# A nanobody against a helix-and-strand surface of a MarR-family regulator

A surface that joins helices to a β-strand poses two chemical problems at once. On this bacterial MarR-family transcriptional regulator, small nonpolar side chains lie close to charged groups and exposed backbone. A binder must fit the nonpolar patch closely while compensating any polar groups that it takes away from water.

Target sequence: MPNPSSASNTDEPAPVDLETSAGDSEHEALRLWLRLLTCTNLIEGDIRSRLRQDFAVTLPRFDLMSQLDRHPEGLKMGELSRRMMVTGGNVTGITDQLQQEGLVTREALPTDRRAYLIRLTPAGRAAFSSMARAHEGWIEQLFSGLAETDRRALFRLLGRLKTSLPTS

Starting nanobody (VHH): QVQLQESGGGLVQPGGSLRLSCAASGFTFRNYLMNWVRQAPEKGLEWVSAIMAGTGITYYKDSVKGRFTVSRDNAKNTLYLQMNSLKPEDAAQYYCAKYPIEGGLTYLYRGQGTQVTVSS

Predicted complex (target, then binder):
């Protein structure tokens, strides 16, 4: 009759997942934050890669054009810079390049000739619309790993978090 | 002094084809994004297509995509619009156009236009 082995081996420690801990309420908020940050970085990295691959466009350029599309009346340079969703872009340089390409234009304000409104041209709007359609499809694909009910719950919970933050 | 001269318009049946040309002078044509715009009677000016200077990337209004092809010949300072599968709603006066470096969207250089008529 074989005796079961009762000797315990020293197991190598499993990799620590700082984003997940069952029953550990200490640092739970930090782990949630790290998970949000990780998901954000993964999503943004995929979008950057697809924009470069399919359109030869940087994410800051896409973001800048999206802001102008939402504001067909035009934006001043300072307001455009404040509205940008991503950091690290040279807003003035991107605007100058887009103007040279014919995708944006500047219009002097009648009341202040030192201030300009920046607007998409019709060609600029068409270029953005192509990227925006592709981007929407990529976002749908990136979230497809979640069931519809889970996506709705996540959207609701993130909405509550956004409303609770002092600067939102 | 920017000068633009459109030609190649005419009368066609639905489903027919036309090729428009635009001769440009008075500016360095190869350096500018060029546009086609159109105007039907008692309607506003409608943007149709554009082609970029350096890369030659093309853009189209959704309703003409797949039917119209814009092209350019920088050696001849000429812009083209090949229009296939023409529909009655494409009937309009067609203009080639460029925006100025400054002046926003309210200032548009264009020629006299060429008439496209599509009759059933």
């Amino acid at each position: 009759m074989p005796n079961p082995s009762s000797a315990s081996n020293t197991d190598e420690p499993a990799p620590v997942d700082l984003e997940t801990s069952a029953g550990d309420s200490e640092h739970e908020a930090l782990r949630l934050w790290l998970r949000l940050l990780t998901c954000t970085n993964l999503i943004e990295g995929d979008i950057r890669s697809r924009l470069r691959q399919d359109f030869a466009v940087t994410l800051p350029r896409f973001d800048l054009m999206s802001q102008l599309d939402r504001h067909p009346e035009g934006l001043k340079m300072g307001e455009l810079s404040r509205r940008m969703m991503v950091t690290g872009g040279n807003v003035t340089g991107i605007t100058d390049q887009l103007q040279q390409e014919g995708l944006v234009t500047r219009e002097a304000l009648p009341t202040d000739r030192r201030a300009y409104l920046i607007r998409l041209t019709p060609a600029g709007r068409a270029a953005f619309s192509s990227m925006a359609r592709a981007h929407e499809g990529w976002i749908e694909q990136l979230f497809s790993g979640l069931a519809e009910t889970d996506r709705r719950a996540l959207f609701r919970l993130l909405g509550r978090l956004k409303t609770s933050l002092p600067t939102s | 002094q920017v000068q633009l001269q459109e030609s190649g318009g005419g009368l066609v049946q639905p489903g027919g084809s036309l090729r428009l040309s635009c001769a440009a002078s008075g500016f360095t044509f190869r350096n500018y994004l060029m546009n086609w715009v159109r105007q039907a009677p008692e309607k506003g000016l409608e943007w149709v297509s554009a082609i970029m200077a350096g890369t030659g990337i093309t853009y189209y209004k959704d309703s003409v995509k797949g039917r119209f092809t814009v092209s350019r010949d920088n050696a001849k300072n000429t812009l083209y619009l090949q229009m296939n599968s023409l529909k009655p709603e494409d009937a309009a006066q067609y203009y080639c156009a460029k925006y100025p470096i400054e002046g926003g969207l309210t200032y548009l250089y264009r020629g006299q236009g060429t008439q496209v008529t599509v009759s059933s």

All structures and binding outcomes here are computed, not measured. Numbering is sequential along each chain and follows no antibody scheme, and residues belong to the binder unless assigned to the target. In each round, a script mutates the best design so far, called the template.

At the start, L33, W47, Y59 and Y99 cover target G102 and the helical patch of target P122, A123, A126 and A127. M52 rests against target E101, and K65 lies near the similarly charged target R133. In CDR3, I101 and G104 form hydrogen bonds with target Q99 and R106, respectively, while L105 lies against target T105, R119 and T121.

## The periphery and the helix-facing side

Round 1 introduces G56N in CDR2 and Y107K in CDR3, and in this variant the predicted interaction with the target is strengthened. Neither position touches the target consistently, before or after. I101 gains packing against target Q99, which may reflect an indirect adjustment of the loop, but neither mutation can be credited alone. Both enter the template.

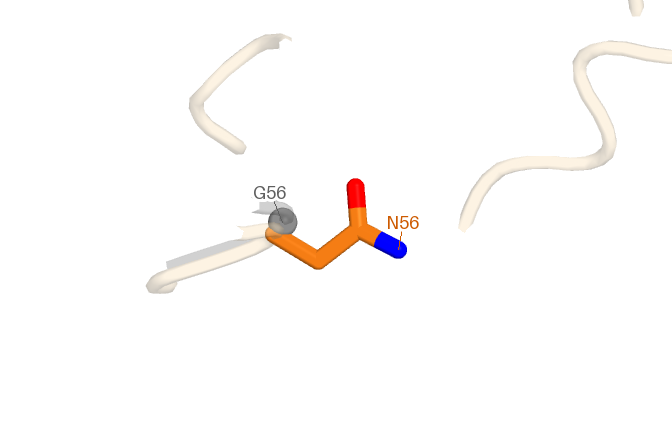
G56N is shown with the old side chain in gray and the new in orange; target residues, blue in the close-ups, are too distant to appear here. Throughout, dashed lines are the polar contacts of just the one model drawn; the text counts only contacts that most of the models share.

Owing to L33Q in round 2, the modelled complex weakens greatly, and the template is kept. This CDR1 leucine sits against target G102 and A123, whereas the glutamine variant cannot be placed reliably. Glycine and alanine offer no side-chain hydrogen bonds, so an amide here would plausibly shed water with little in return.

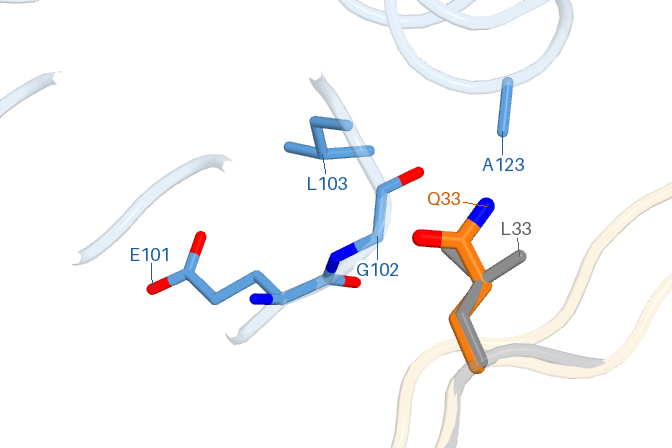
L33Q is overlaid on the earlier pose beside target E101, G102, L103 and A123.

Round 3 combines Y59K, G103D and G104H, which on this prediction would make binding far weaker. In the template, Y59 of CDR2 covers target A126 and A127, and both CDR3 glycines hydrogen-bond to the main chain of target R106. The variant has no dependable pose and is dropped. Lysine may suit the alanines poorly, or the new CDR3 side chains may hinder backbone pairing.

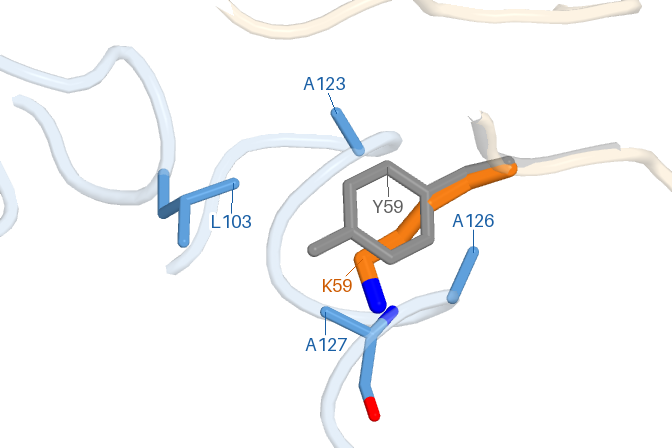
Y59K is overlaid on the earlier pose beside target L103, A123, A126 and A127.

## CDR1, CDR2 and the central contacts

For T28I and G54K in round 4, predicted affinity goes up, and both are carried forward. They add a nonpolar side chain to CDR1 and a positive charge to CDR2. Neither site has a lasting target contact in either form, so the contacts do not explain the gain.

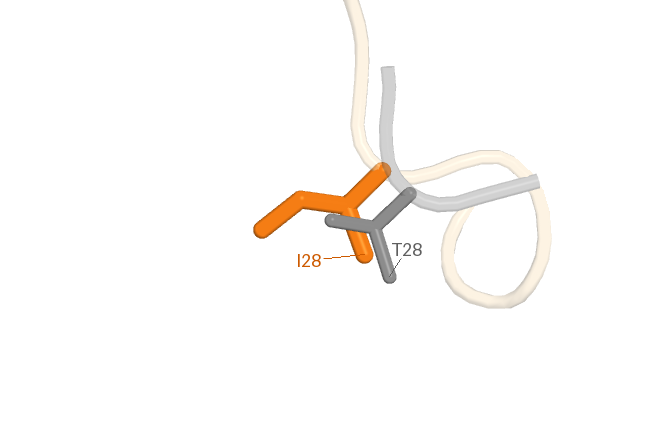
T28I is shown with no target residue near enough to draw.

In the Y59W and G103Y variant of round 5, the predicted interaction is greatly weakened, and the template stands. A larger ring replaces the tyrosine on target A126 and A127, and another replaces the glycine bonded to the backbone of target R106. The new contacts are uncertain, but crowding at either site is a reasonable inference.

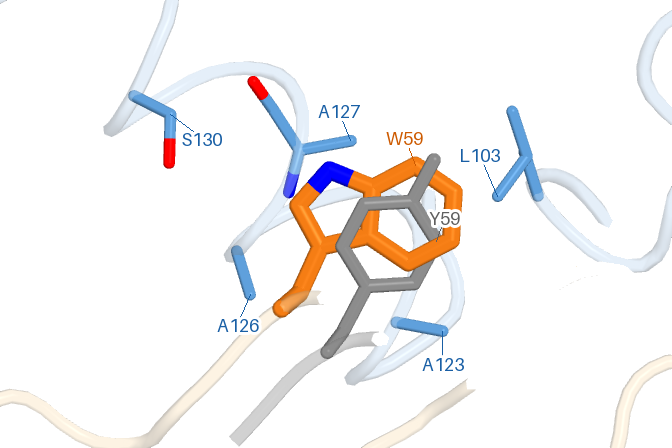
Y59W is shown with target L103, A123, A126, A127 and S130.

Owing to L33M and Y99T in round 6, the computed complex weakens sharply, with no trustworthy arrangement of the partners. Methionine keeps the nonpolar character of L33 but changes the shape offered to target G102 and A123. Threonine removes the CDR3 ring that meets target P122, and aromatic rings generally pack well on proline. Either change could be responsible, and neither is kept.

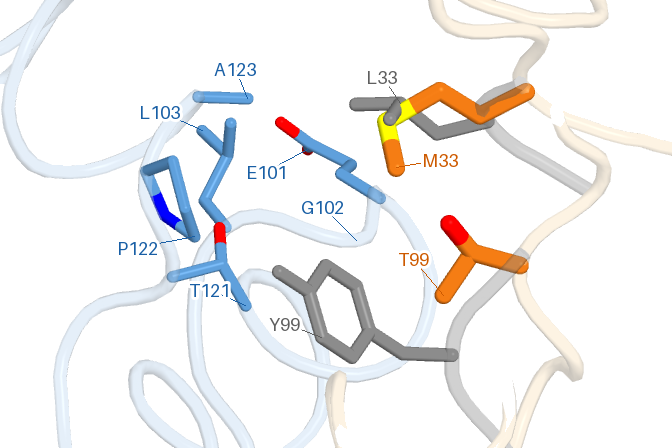
L33M and Y99T are shown with target E101 to L103 and T121 to A123.

Round 7 tests Y32H alone, which on this prediction would make binding stronger. Although it adjoins L33 in CDR1, neither the tyrosine nor the smaller histidine steadily engages the target. An effect on loop shape is possible, but the contacts supply no explanation. H32 joins the template.

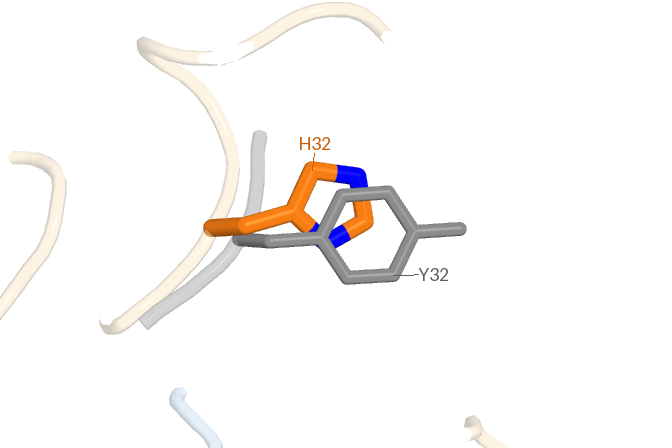
Y32H is shown with no target residue within drawing distance.

## The strand edge and neighboring contacts

With M52A, L105G and T106N in round 8, predicted affinity rises, and all three pass into the template. A52 in CDR2 gives up the methionine's contact with target E101. G105 loses the leucine's packing on target T105, R119 and T121, but forms a backbone hydrogen bond with the main chain of target R106.

Position 106, previously unengaged, now joins the interface. N106 lies against target T105 and E107, pairs with the backbone of target R106 and hydrogen-bonds to target E107. CDR3 appears to trade side-chain packing for closer pairing along the strand, although this round cannot apportion the credit.

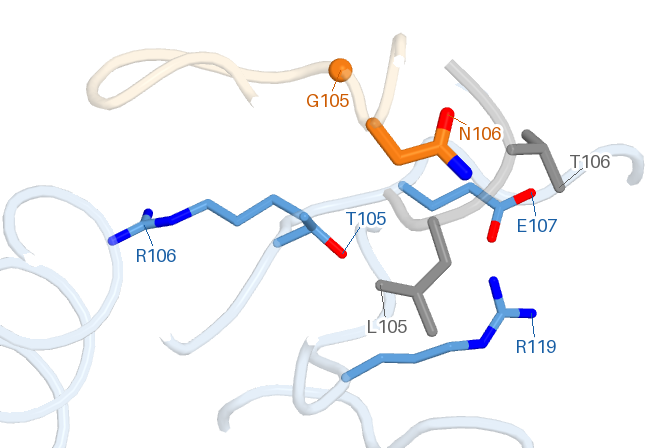
L105G and T106N are shown beside target T105, R106, E107 and R119, with the old binder overlaid on the new pose.

In the N106T and L108F variant of round 9, the modelled interaction is greatly weakened, and the template is retained. Threonine removes the amide from the residue bonded to target E107, while phenylalanine enlarges a CDR3 residue with no regular target contact. No reliable pose emerges, so this round leaves the cause open.

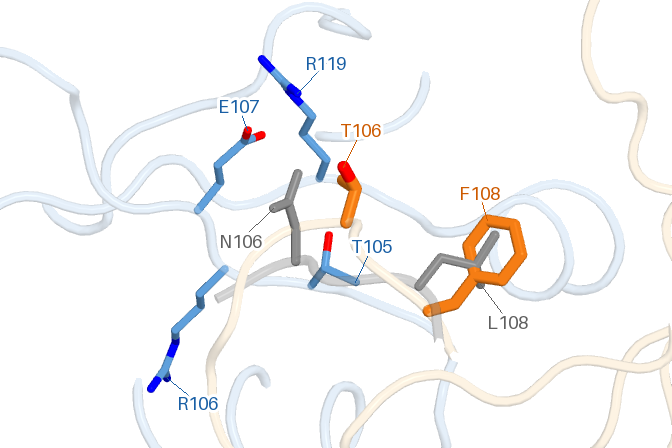
N106T and L108F are shown with target T105, R106, E107 and R119.

Owing to L33T, N35Y and N106Y in round 10, the predicted complex weakens severely, and its geometry becomes uncertain. Threonine offers less nonpolar surface to target G102 and A123. N35 in CDR1 only grazes target A123 and may have no room to grow, while tyrosine at 106 may disturb the bonds to target R106 and E107. All three are discarded.

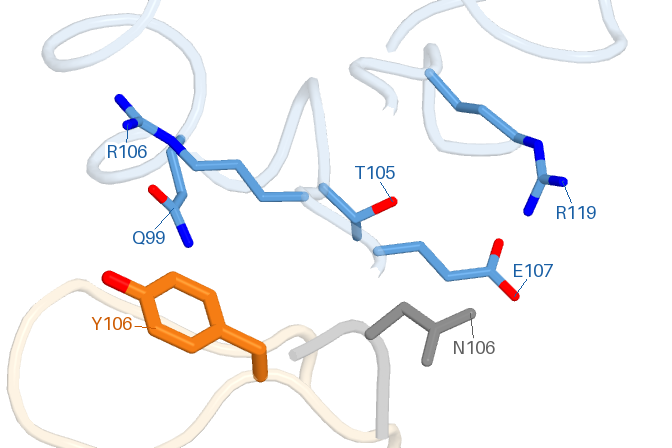
N106Y is overlaid on the earlier pose beside target Q99, T105, R106, E107 and R119.

Round 11 pairs L33I with I101T, which on this prediction would make binding much weaker. The variant cannot be positioned with confidence and is set aside. Isoleucine moves the branch point of the side chain facing target G102 and A123, and threonine shortens and polarizes a residue that now rests on target Q100. Either could loosen the fit.

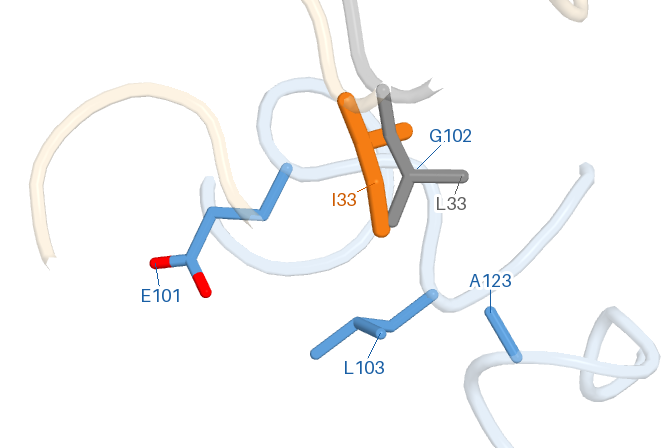
L33I is shown with target E101, G102, L103 and A123.

## CDR3 and the CDR2 flank

For K54G and N106T in round 12, predicted affinity goes down, so neither reversion is adopted. Position 54 has no persistent target contact either way. T106 still lies against target T105 and E107 but lacks the hydrogen bonds to target R106 and E107. That loss may contribute, as may an indirect effect of removing the lysine.

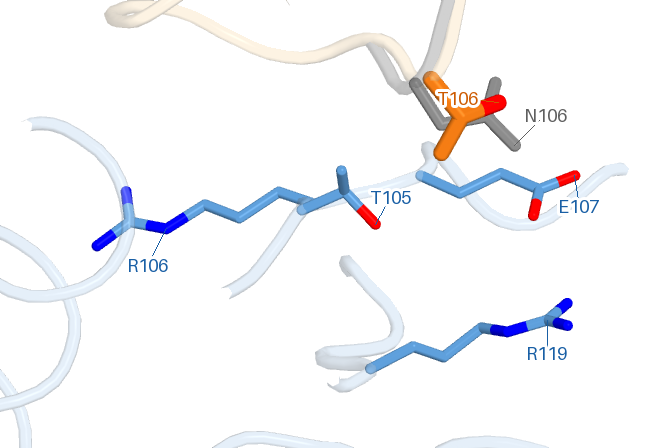
N106T is shown with target T105, R106, E107 and R119.

In the G105L and N106T variant of round 13, the computed interaction is weakened, and the template is unchanged. Leucine returns to target T105, R119 and T121, but both positions lose their pairing with target R106, and T106 disengages. The pose shifts: Y59 reaches target L103, I101 moves from target Q100 to Q99, Y99 leaves target T105, and G103 loses its bond to target Q99. The regained packing apparently fails to repay these losses.

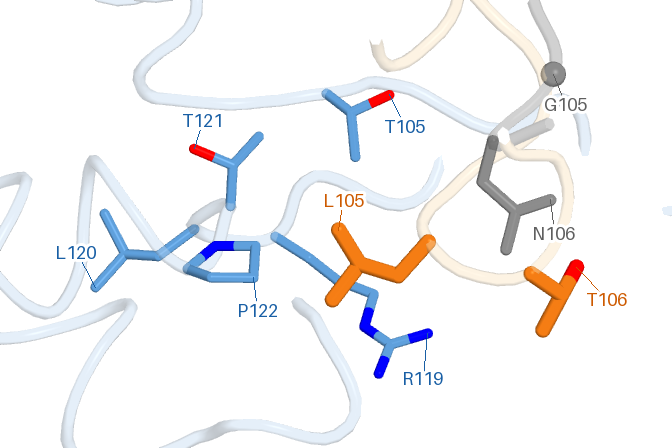
G105L and N106T are shown beside target T105 and R119 to P122, with the old binder overlaid on the new pose.

Owing to I57R and G105L in round 14, the modelled complex weakens greatly, and neither is kept. R57 in CDR2 gains a hydrogen bond to the backbone of target F55, where isoleucine had no stable contact. L105 again trades pairing with target R106 for packing on target T105, R119 and T121.

The rest of CDR3 changes partners too. G103 bonds to target R106 instead of Q99, G104 bonds to target T105, I101 leaves target Q100 for Q99, and Y99 loses target T105. Leucine seems to favor the loop's earlier alignment, though arginine may add a cost of its own. New hydrogen bonds do not guarantee a better prediction.

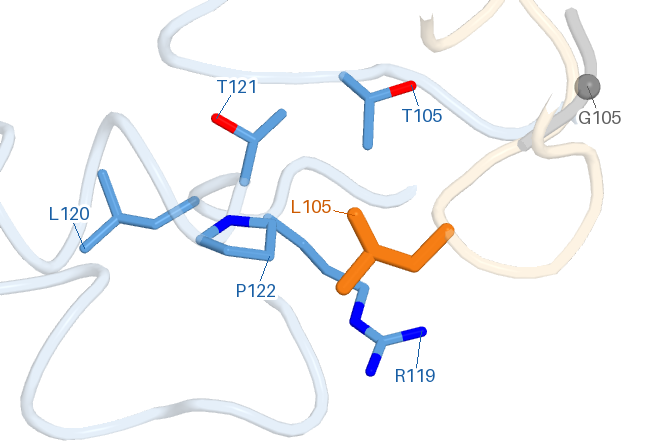
G105L is shown beside target T105 and R119 to P122, with the old binder overlaid on the new pose.

Round 15 brings A50V, Y99W and G103Y, which on this prediction would make binding far weaker. In the template, A50 of CDR2 just brushes target A123, Y99 fits against target T105, T121 and P122, and G103 bonds to target Q99. Every mutation adds bulk, which suggests crowding, but there is no credible pose to confirm it. The template stays.

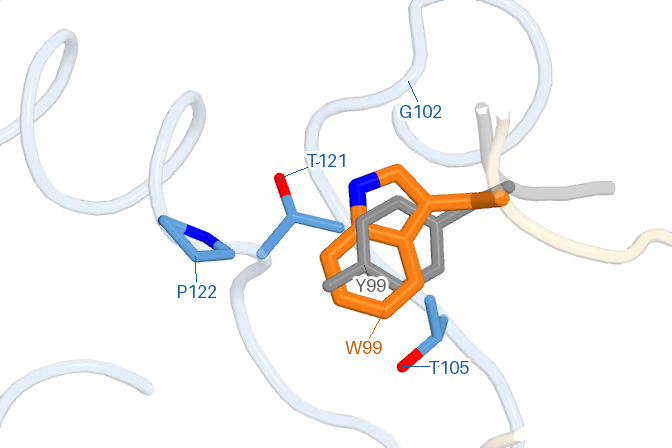
Y99W is overlaid on the earlier pose beside target G102, T105, T121 and P122.

With N106T alone in round 16, predicted affinity is about level, and the template keeps asparagine. Threonine preserves the packing on target T105 and E107 and the backbone pairing with target R106, so the lost hydrogen bond to target E107 appears dispensable. By inference, the declines in rounds 9, 12 and 13 depend on L108F, K54G and G105L, respectively, alone or in combination with threonine.

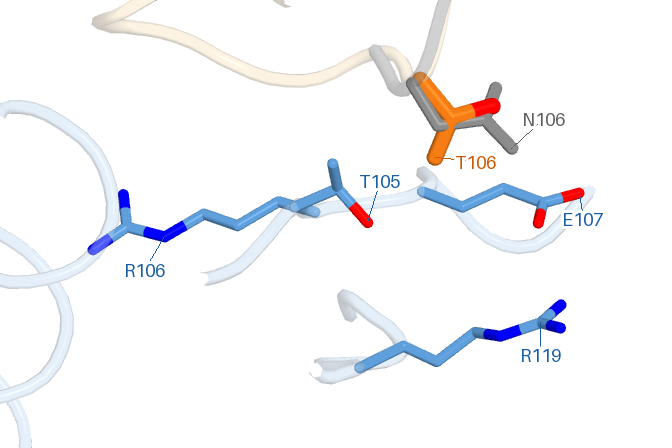
N106T is shown beside target T105, R106, E107 and R119.

## The interface as a whole

The best design is the template from round 8, predicted to bind far better than the start. It carries T28I, Y32H, M52A, G54K, G56N, L105G, T106N and Y107K, and its interface is modelled with confidence.

Final sequence: QVQLQESGGGLVQPGGSLRLSCAASGFIFRNHLMNWVRQAPEKGLEWVSAIAAKTNITYYKDSVKGRFTVSRDNAKNTLYLQMNSLKPEDAAQYYCAKYPIEGGGNKLYRGQGTQVTVSS

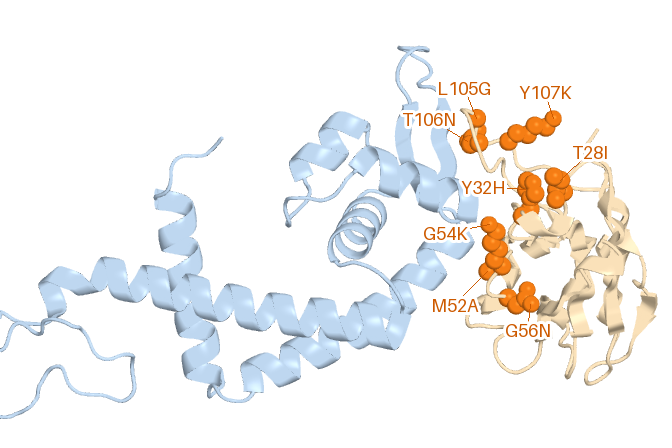
The final complex is shown with the target in pale blue, the binder in pale orange and the side chains that differ from the start as orange spheres.

The predictions favor closely fitted nonpolar and aromatic side chains over the target's small residues: L33 on target G102 and A123, W47 and Y59 along the helix, and Y99 on target T105, T121 and P122. I101 adds packing on target Q100. W47 is never varied, nor is K65, which remains near target R133. Away from the contacts, H32 is favored, and probably K54, for reasons that remain unclear.

Along the strand, the predictions favor access to the backbone. This means glycine at 105 and a compact polar residue, asparagine or threonine, at 106, both pairing with target R106, while G103 bonds to target Q99. They argue most directly against glutamine at 33 and leucine at 105 in the realigned loop. Other replacements of L33, Y59, Y99 or I101, and added bulk at 103, 104 or 108, also look unfavorable, although that evidence comes only from combined mutations.